The target was a HEPN domain-containing protein, or possibly one domain of it, with this sequence: MKARECFQKRLLRRTNPDPLKVTKALEMAEMKKQRAQDLFENDFFEESIVSSYTSMFQAARALLFHDGVIEKSHACVVAYLREHNSSTLGQDKINWLDTYRLERHESFYGLEKSNVDEHEAEDALEKSEKFLETVQQILTSLNKKLLGN

The starting design was a minibinder of 93 residues: EESEEEREERKKEDKKERKKLKKEADKLFEKILKEVGPKNKMEAYQLYLEELKKKARAAKKIGDPVAHSFYVDEIVEVPAKMRELKKELEENN

This is the structural model for those sequences.
């Protein structure tokens, strides 16, 4: 589904940019990353990967809130990022978010228990760290532009 | 498929069960703290964490998602409290 279809179906909605929501989403992203790290260190790998995804999703929401966009669908967040943040965030990081979105959906709605090993959880944790760092750099750069006008 | 009324009743039951588990977990920690001594709180957290891991894995094995979710949340809280305690000890030196 393309971002245009997401707006037409009201799975994405335009609103005023909201700096408080941006800050709060970044705080949630950091909290979920720390949760993922704690779970990883205690050998709860499936739970860690879910928290790593949640961190990346909250960081992605910060970008949407900066643009004045509110989501109702995780898939539509990915669609939005592909159209508006491919040059800044990169297709690799957008693909990470989409891959873990699908895996999280499968785990939540799947009929079998997931067999997540340490390597998969460590990989997700590292990606969540890089994803959040990149989002923070994007938002910092945008703030610098506004100030340097 | 679950009705709205069934969902609300399940949420009420889950909240009640989580409160029960919290009381049991607090008693477990206090028992551990008493056994190792009040000056050994960091050791008490370490032992408590290991018991929580056992309970989380047991809950997952028998398919008890409410208990599993509760113990996973508690497991995350212990490292946070240990970091706070370490910070407090460093500030008092």
């Amino acid at each position: 589904m393309k971002a245009r279809e997401c707006f037409q179906k009201r799975l994405l909605r335009r609103t005023n940019p909201d700096p408080l929501k941006v800050t709060k989403a970044l705080e949630m992203a950091e909290m979920k990353k720390q949760r993922a790290q704690d779970l990883f260190e205690n050998d709860f790998f499936e739970e860690s990967i879910v928290s790593s995804y949640t961190s990346m999703f909250q960081a992605a929401r910060a970008l949407l809130f900066h643009d004045g966009v509110i989501e109702k669908s995780h898939a539509c967040v990915v669609a939005y990022l592909r159209e508006h943040n491919s040059s800044t965030l990169g297709q690799d990081k957008i693909n990470w978010l989409d891959t873990y979105r699908l895996e999280r959906h499968e785990s939540f709605y799947g009929l079998e228990k997931s067999n997540v090993d340490e390597h998969e959880a460590e990989d997700a944790l590292e990606k969540s760290e890089k994803f959040l760092e990149t989002v923070q750099q994007i938002l910092t750069s945008l703030n610098k532009k506004l100030l340097g006008n | 498929e679950e009705s709205e009324e069934e969902r609300e009743e399940r949420k009420k039951e889950d909240k009640k069960e989580r409160k029960k588990l919290k009381k049991e977990a607090d008693k477990l920690f206090e028992k551990i703290l008493k056994e190792v001594g009040p000056k050994n709180k960091m050791e008490a957290y370490q032992l408590y964490l290991e018991e929580l891991k056992k309970k989380a894995r047991a809950a997952k094995k028998i398919g008890d998602p409410v208990a599993h979710s509760f113990y996973v949340d508690e497991i995350v809280e212990v490292p946070a409290k240990m970091r706070e305690l370490k910070k407090e000890l460093e500030e008092n030196n």

The site on the target consisted of the helical residues Q34, R35, D38, L39, N42, E46 and E47, with D43 and F44 in a loop. It offered a hydrophobic patch, L39 and F44, amid polar and mostly acidic side chains, and the binder faced it with its second and third helices. Every structure and binding outcome here was estimated by computation, and none was measured.

We began with L52V, in the binder's second helix, which gave what was likely a better binder than the starting design. Neither leucine nor the smaller valine kept steady contact with the target. Nearby, though, binder I75 gained contact with target L39, while binder L49 left target N42. The effect was presumably indirect, perhaps a shift in how the helices settled. This design became the running best.

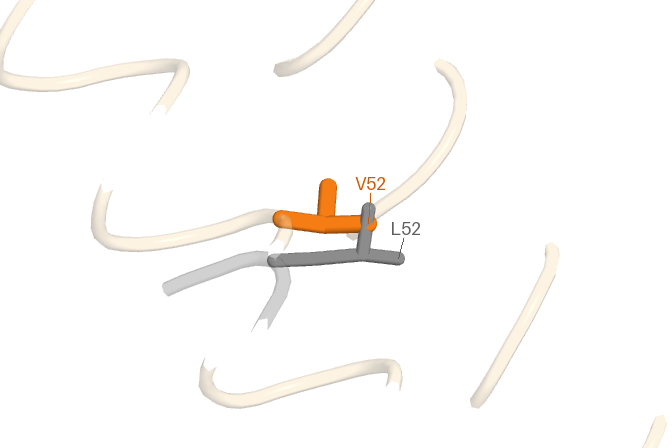
L52V, with no target residue near enough to draw; close-ups show the old side chain in gray, the new one in orange and target residues in blue. Dashes in these pictures mark polar contacts in a single prediction; the text goes by what most predictions agree on, which may be fewer bonds.

In round two, after V66A, the predicted affinity was about the same. This position in the third helix had no lasting contact with the target as valine or alanine, so trimming it removed nothing from the interface. The running best stayed as it was.

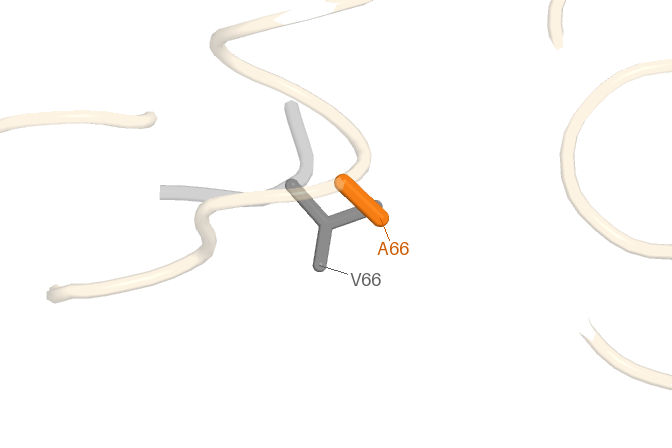
V66A, with no target residue close enough to appear.

Round three was Y48I, and its predicted consequence was preserved binding. Neither the aromatic ring nor its aliphatic successor engaged the target from this spot in the second helix. Binder L49, V72 and R83 picked up contacts with target N42, E47 and Q34, respectively, but these brought no clear benefit, and the replacement was not kept.

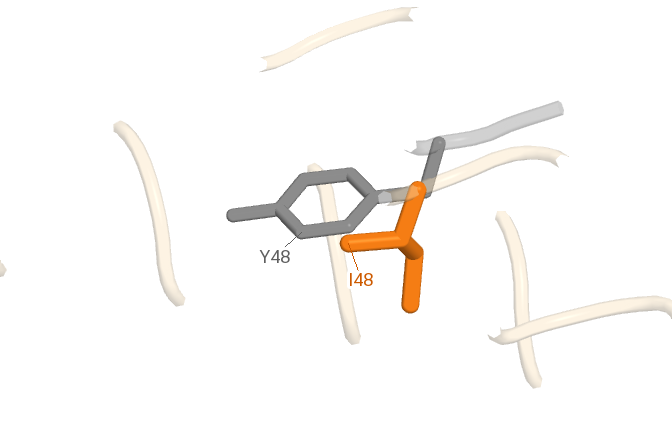
Y48I, with no target residue within drawing range.

Round four combined V76W, P79K and R83N along the third helix, and the variant was predicted to lose a great deal of affinity. Binder V76 had rested against target R35 and L39, P79 had grazed target D38 and N42, and R83 had formed a salt bridge with D38. The variant could not be placed reliably on the target, so its contacts were unknown. Tryptophan may have been too bulky, and asparagine could not supply arginine's charge, but the blame could not be divided. We kept none of the three.

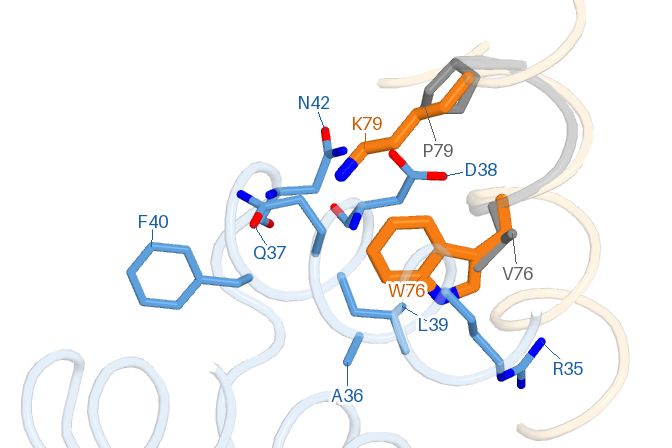
V76W and P79K, laid onto the earlier design's pose, near target residues including R35, D38, L39 and N42.

Round five, with R57N, K60R and D73L, likely made a far poorer binder than the running best. In the second helix, binder N57 still lay against target F44, and R60 kept a salt bridge to target E47, where lysine had paired with both E46 and E47. In the third, D73 had formed a salt bridge with target R35, which leucine only brushed. Binder I75 also lost target L39. Leaving R35 without its acidic partner was a plausible cause, though it was not isolated, and the set was dropped.

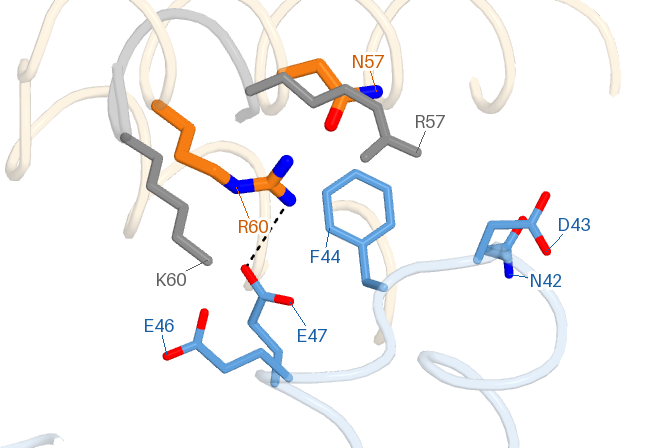
K60R and R57N beside target N42, D43, F44, E46 and E47.

After R57K, H68L and V76E in round six, the predicted affinity was much lower, and no dependable bound arrangement emerged. Previously, binder R57 had leaned on target F44, H68 had hydrogen-bonded to target E47, and V76 had covered target R35 and L39. Leucine could not make that hydrogen bond, and glutamate would have brought a charge up to hydrophobic L39. Either might have contributed, and the running best stood.

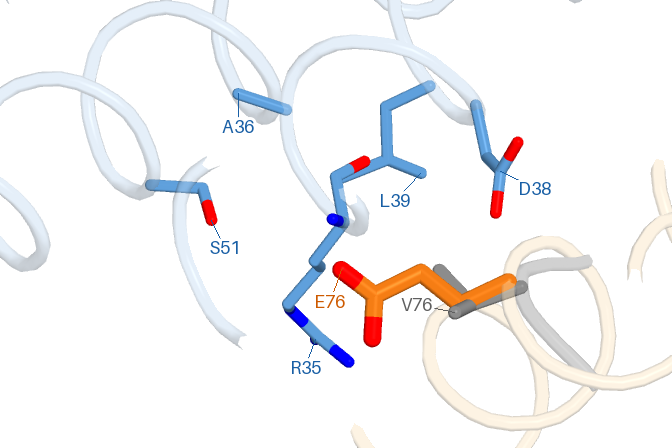
V76E, laid onto the earlier design's pose, with target R35, A36, D38, L39 and S51.

Round seven was I75E alone, and the modelled consequence was severely weakened binding. From the third helix, the binder's isoleucine had nestled against target L39, N42 and F44. With glutamate, the prediction gave no trustworthy complex. The likely reason was that a carboxylate is costly to bury against leucine and phenylalanine, especially on an already acidic surface. Isoleucine stayed.

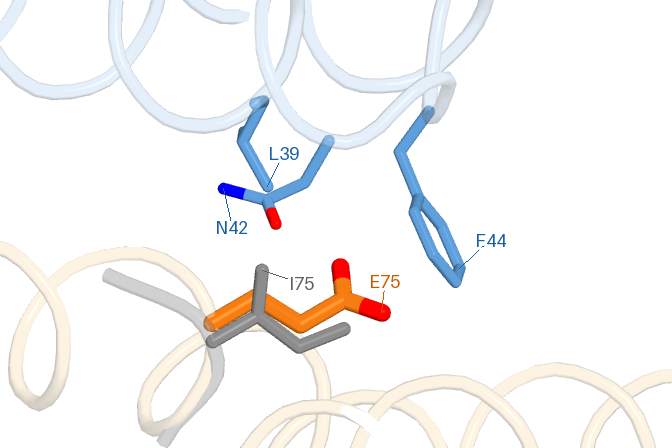
I75E, laid onto the earlier design's pose, facing target L39, N42 and F44.

The K60Q variant of round eight was predicted to keep the affinity of the running best. The binder's lysine had made salt bridges with target E46 and E47, whereas neutral glutamine only skimmed them. Those bridges apparently added little, perhaps because water competes well for charges at the edge of an interface. The replacement was not carried forward.

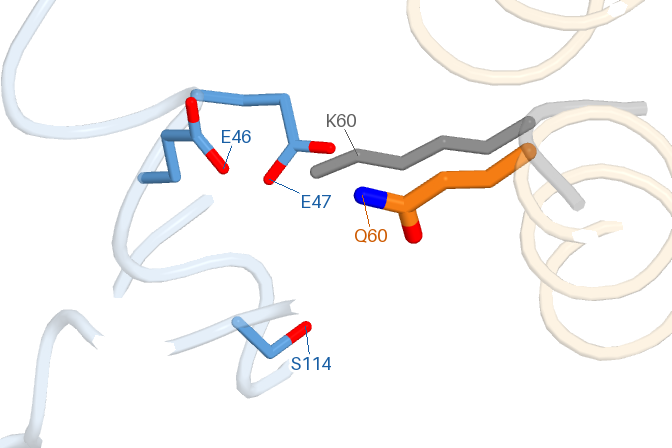
K60Q near target E46, E47 and S114.

Round nine brought E1G, V66A and P79S, and likely a better binder than the running best. Binder positions 1, in the terminal loop, and 66 had no steady target contact before or after. At 79, proline had only grazed target D38 and N42, while serine settled against D38. Binder L49 also regained target N42, and R83 reached target Q34. Removing a proline may have let the third helix sit more comfortably, and V66A alone had made little difference, but P79S was never tested by itself. All three joined L52V in the new running best.

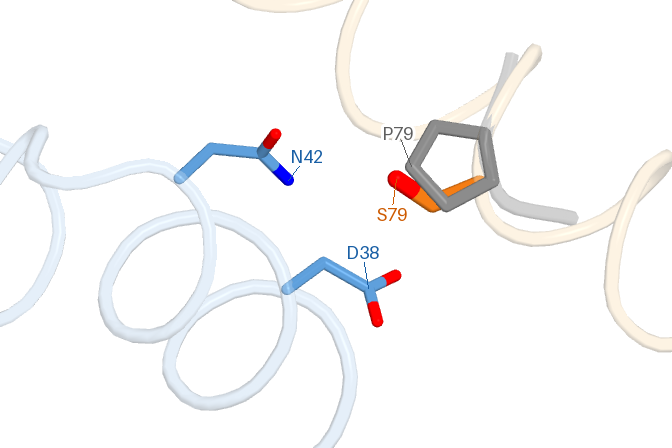
P79S next to target D38 and N42.

After R57K in round ten, the computed affinity was essentially unchanged. In the running best, the binder's arginine lay against target F44 and hydrogen-bonded to the backbone of target D43. Lysine kept the F44 contact without the hydrogen bond, which suggested that the bond was dispensable. Arginine was retained.

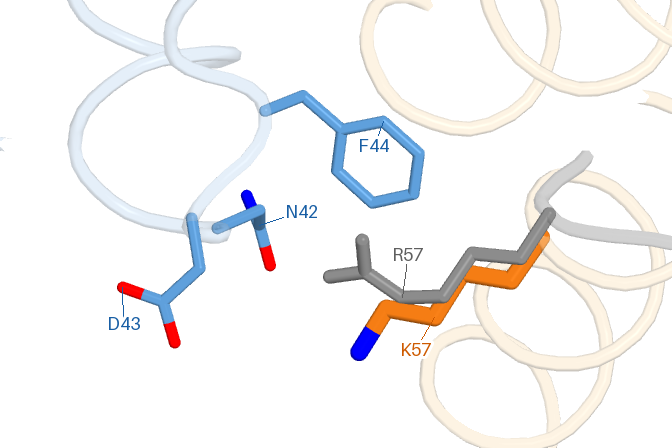
R57K beside target N42, D43 and F44.

Round eleven made the binder replacements L47E, V52A and F70L, with preserved binding as the predicted consequence. The first two sat in the second helix and the other in the third, and none held a contact with the target in either form. Away from the interface, a new charge and two smaller side chains were evidently tolerated together. They were not adopted.

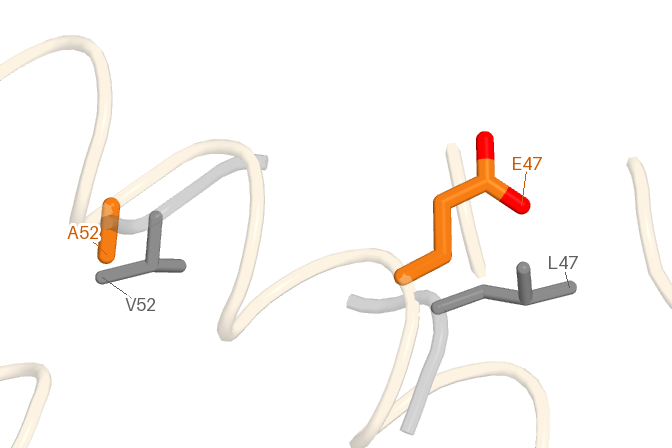
Binder L47E and V52A, with no target residue near enough to show.

The round twelve variant, R57H, H68N and V72I, was expected to hold roughly the same affinity. Binder H57 stayed on target F44 but lost the hydrogen bond to the D43 backbone, and N68 gave up histidine's hydrogen bond and contact with target E47. Meanwhile, the larger isoleucine at 72 extended valine's contact with target L39 to F44 and E47 as well. The added packing may have offset the losses, or all these changes may have mattered little. The running best was unchanged.

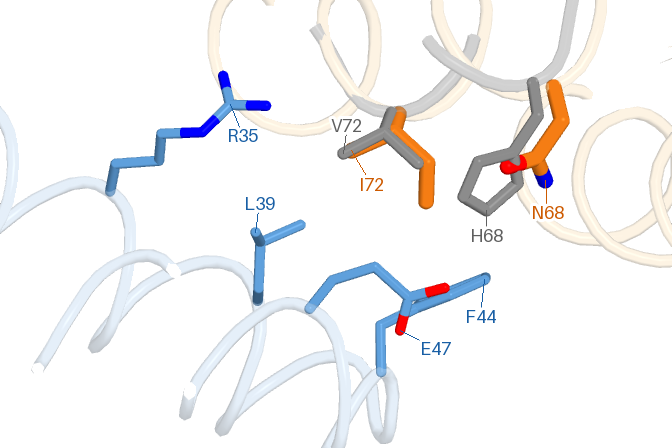
V72I and H68N with target R35, L39, F44 and E47.

Round thirteen, V76R, likely produced a much poorer binder than the running best. The binder's valine had touched both target R35 and L39. Arginine touched only R35, and binder L49 came away from target N42. The replacement thus gave up a hydrophobic contact and put one positive charge beside another, either of which could explain the result. We kept valine.

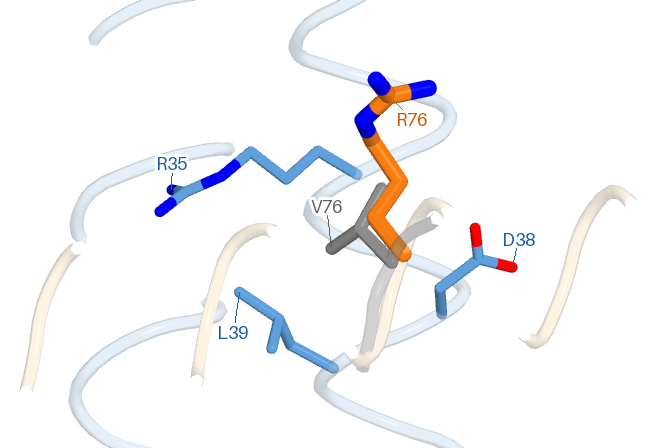
V76R against target R35, D38 and L39.

After R57K, A58E and N92D in round fourteen, the predicted affinity was about the same. Binder K57 again rested on target F44 without the bond to D43. Positions 58, in the second helix, and 92, at the end of the third, made no steady target contact before or after, so the new acids probably faced solvent. None was carried forward.

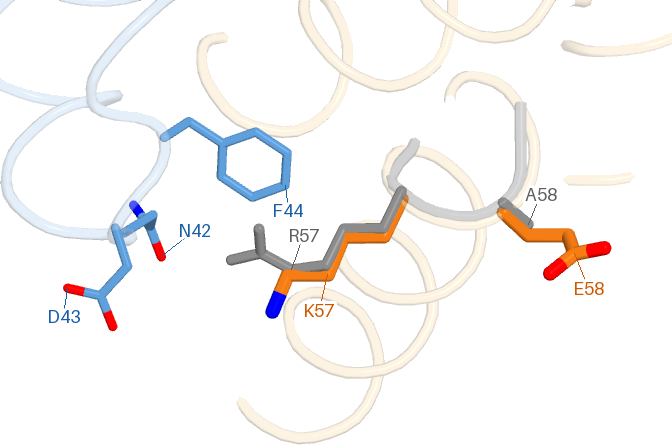
R57K and A58E, with target N42, D43 and F44.

In round fifteen, the modelled consequence of V76F was preserved binding. Where the binder's valine had met target R35 and L39, phenylalanine lay along target M31, Q34 and R35. Like arginine, it lost L39, but it was uncharged and found other surface to cover, which may explain why it was tolerated. The running best kept valine.

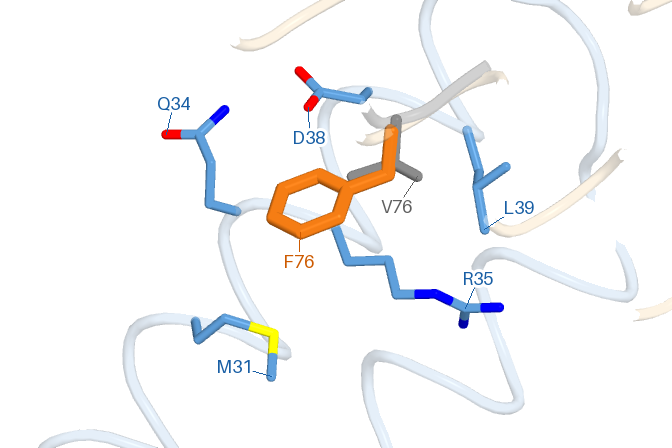
V76F among target M31, Q34, R35, D38 and L39.

The K60N variant in round sixteen was predicted to retain the affinity of the running best. The binder's short asparagine made no lasting target contact, so the salt bridges to target E46 and E47 were gone. As with glutamine, losing them seemed to cost little. Lysine remained.

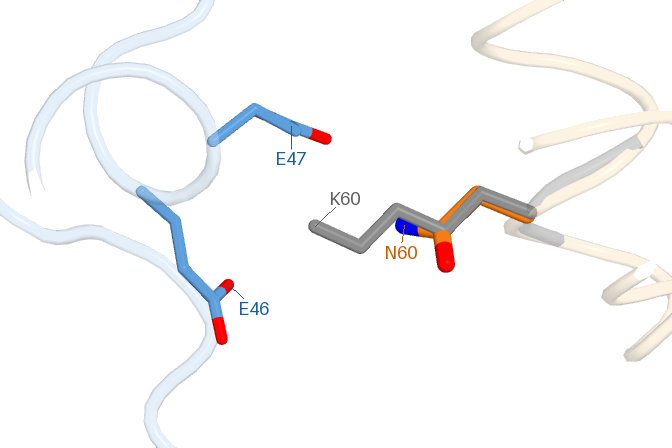
K60N near target E46 and E47.

Round seventeen, with A56W, H68K and V72Y, likely gave a far poorer binder than the running best. Binder A56 had sat against target F44 from the second helix, V72 against target L39, and H68 had hydrogen-bonded to target E47. No credible placement was found for the variant. Two large rings in place of small side chains may have crowded the hydrophobic patch, although the lysine could not be ruled out. The set was discarded.

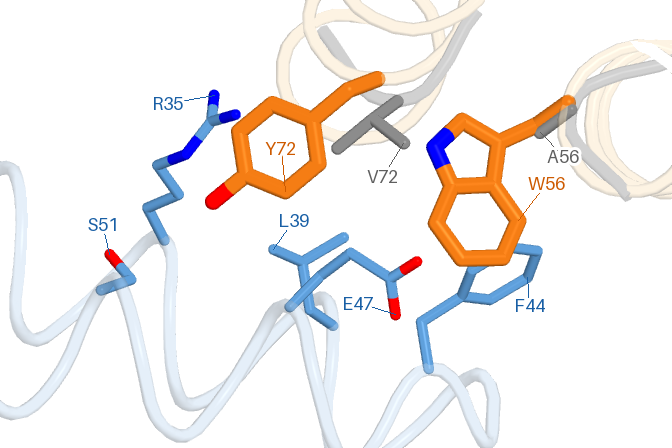
V72Y and A56W, laid onto the earlier design's pose, with target R35, L39, F44, E47 and S51.

The overall best was therefore the design from round nine, carrying E1G, L52V, V66A and P79S. It was predicted to bind far better than the start, with a confidently modelled interface, and this was its sequence: GESEEEREERKKEDKKERKKLKKEADKLFEKILKEVGPKNKMEAYQLYLEEVKKKARAAKKIGDPAAHSFYVDEIVEVSAKMRELKKELEENN

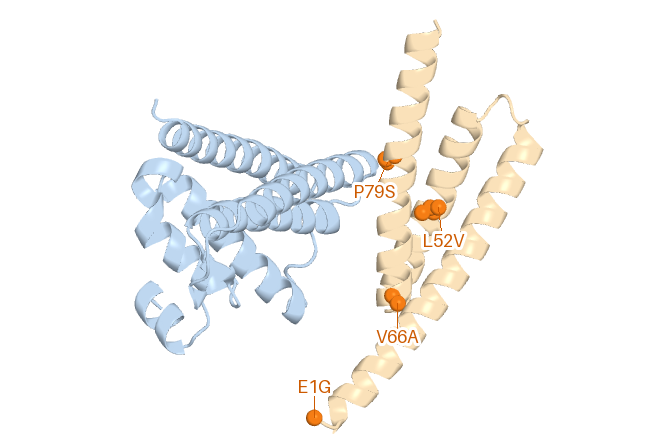
The whole final complex, with the target in pale blue, the binder in pale orange and the side chains that differ from the start as orange spheres.

So what did this target want? The predictions favored hydrophobic cover for its L39 and F44, with isoleucine at binder position 75 and an uncharged, nonpolar side chain, valine or phenylalanine, at 76. Glutamate at 75 and arginine at 76 were the clearest things to avoid. Alanine at 56 and valine or isoleucine at 72 suited the same patch, while large aromatics there appeared only in a combination that fared badly.

Around the patch, the predictions supported keeping binder D73 opposite target R35 and binder R83 opposite target D38, though neither was changed alone. Serine at 79 and valine at 52 came with the predicted gains, the first as part of a group and the second without touching the target. The rim was more forgiving: position 57 accepted lysine, or histidine within a combination, and 60 did not need its charge. Above all, the predictions favored a snug nonpolar center, with the binder's charges kept to the edges.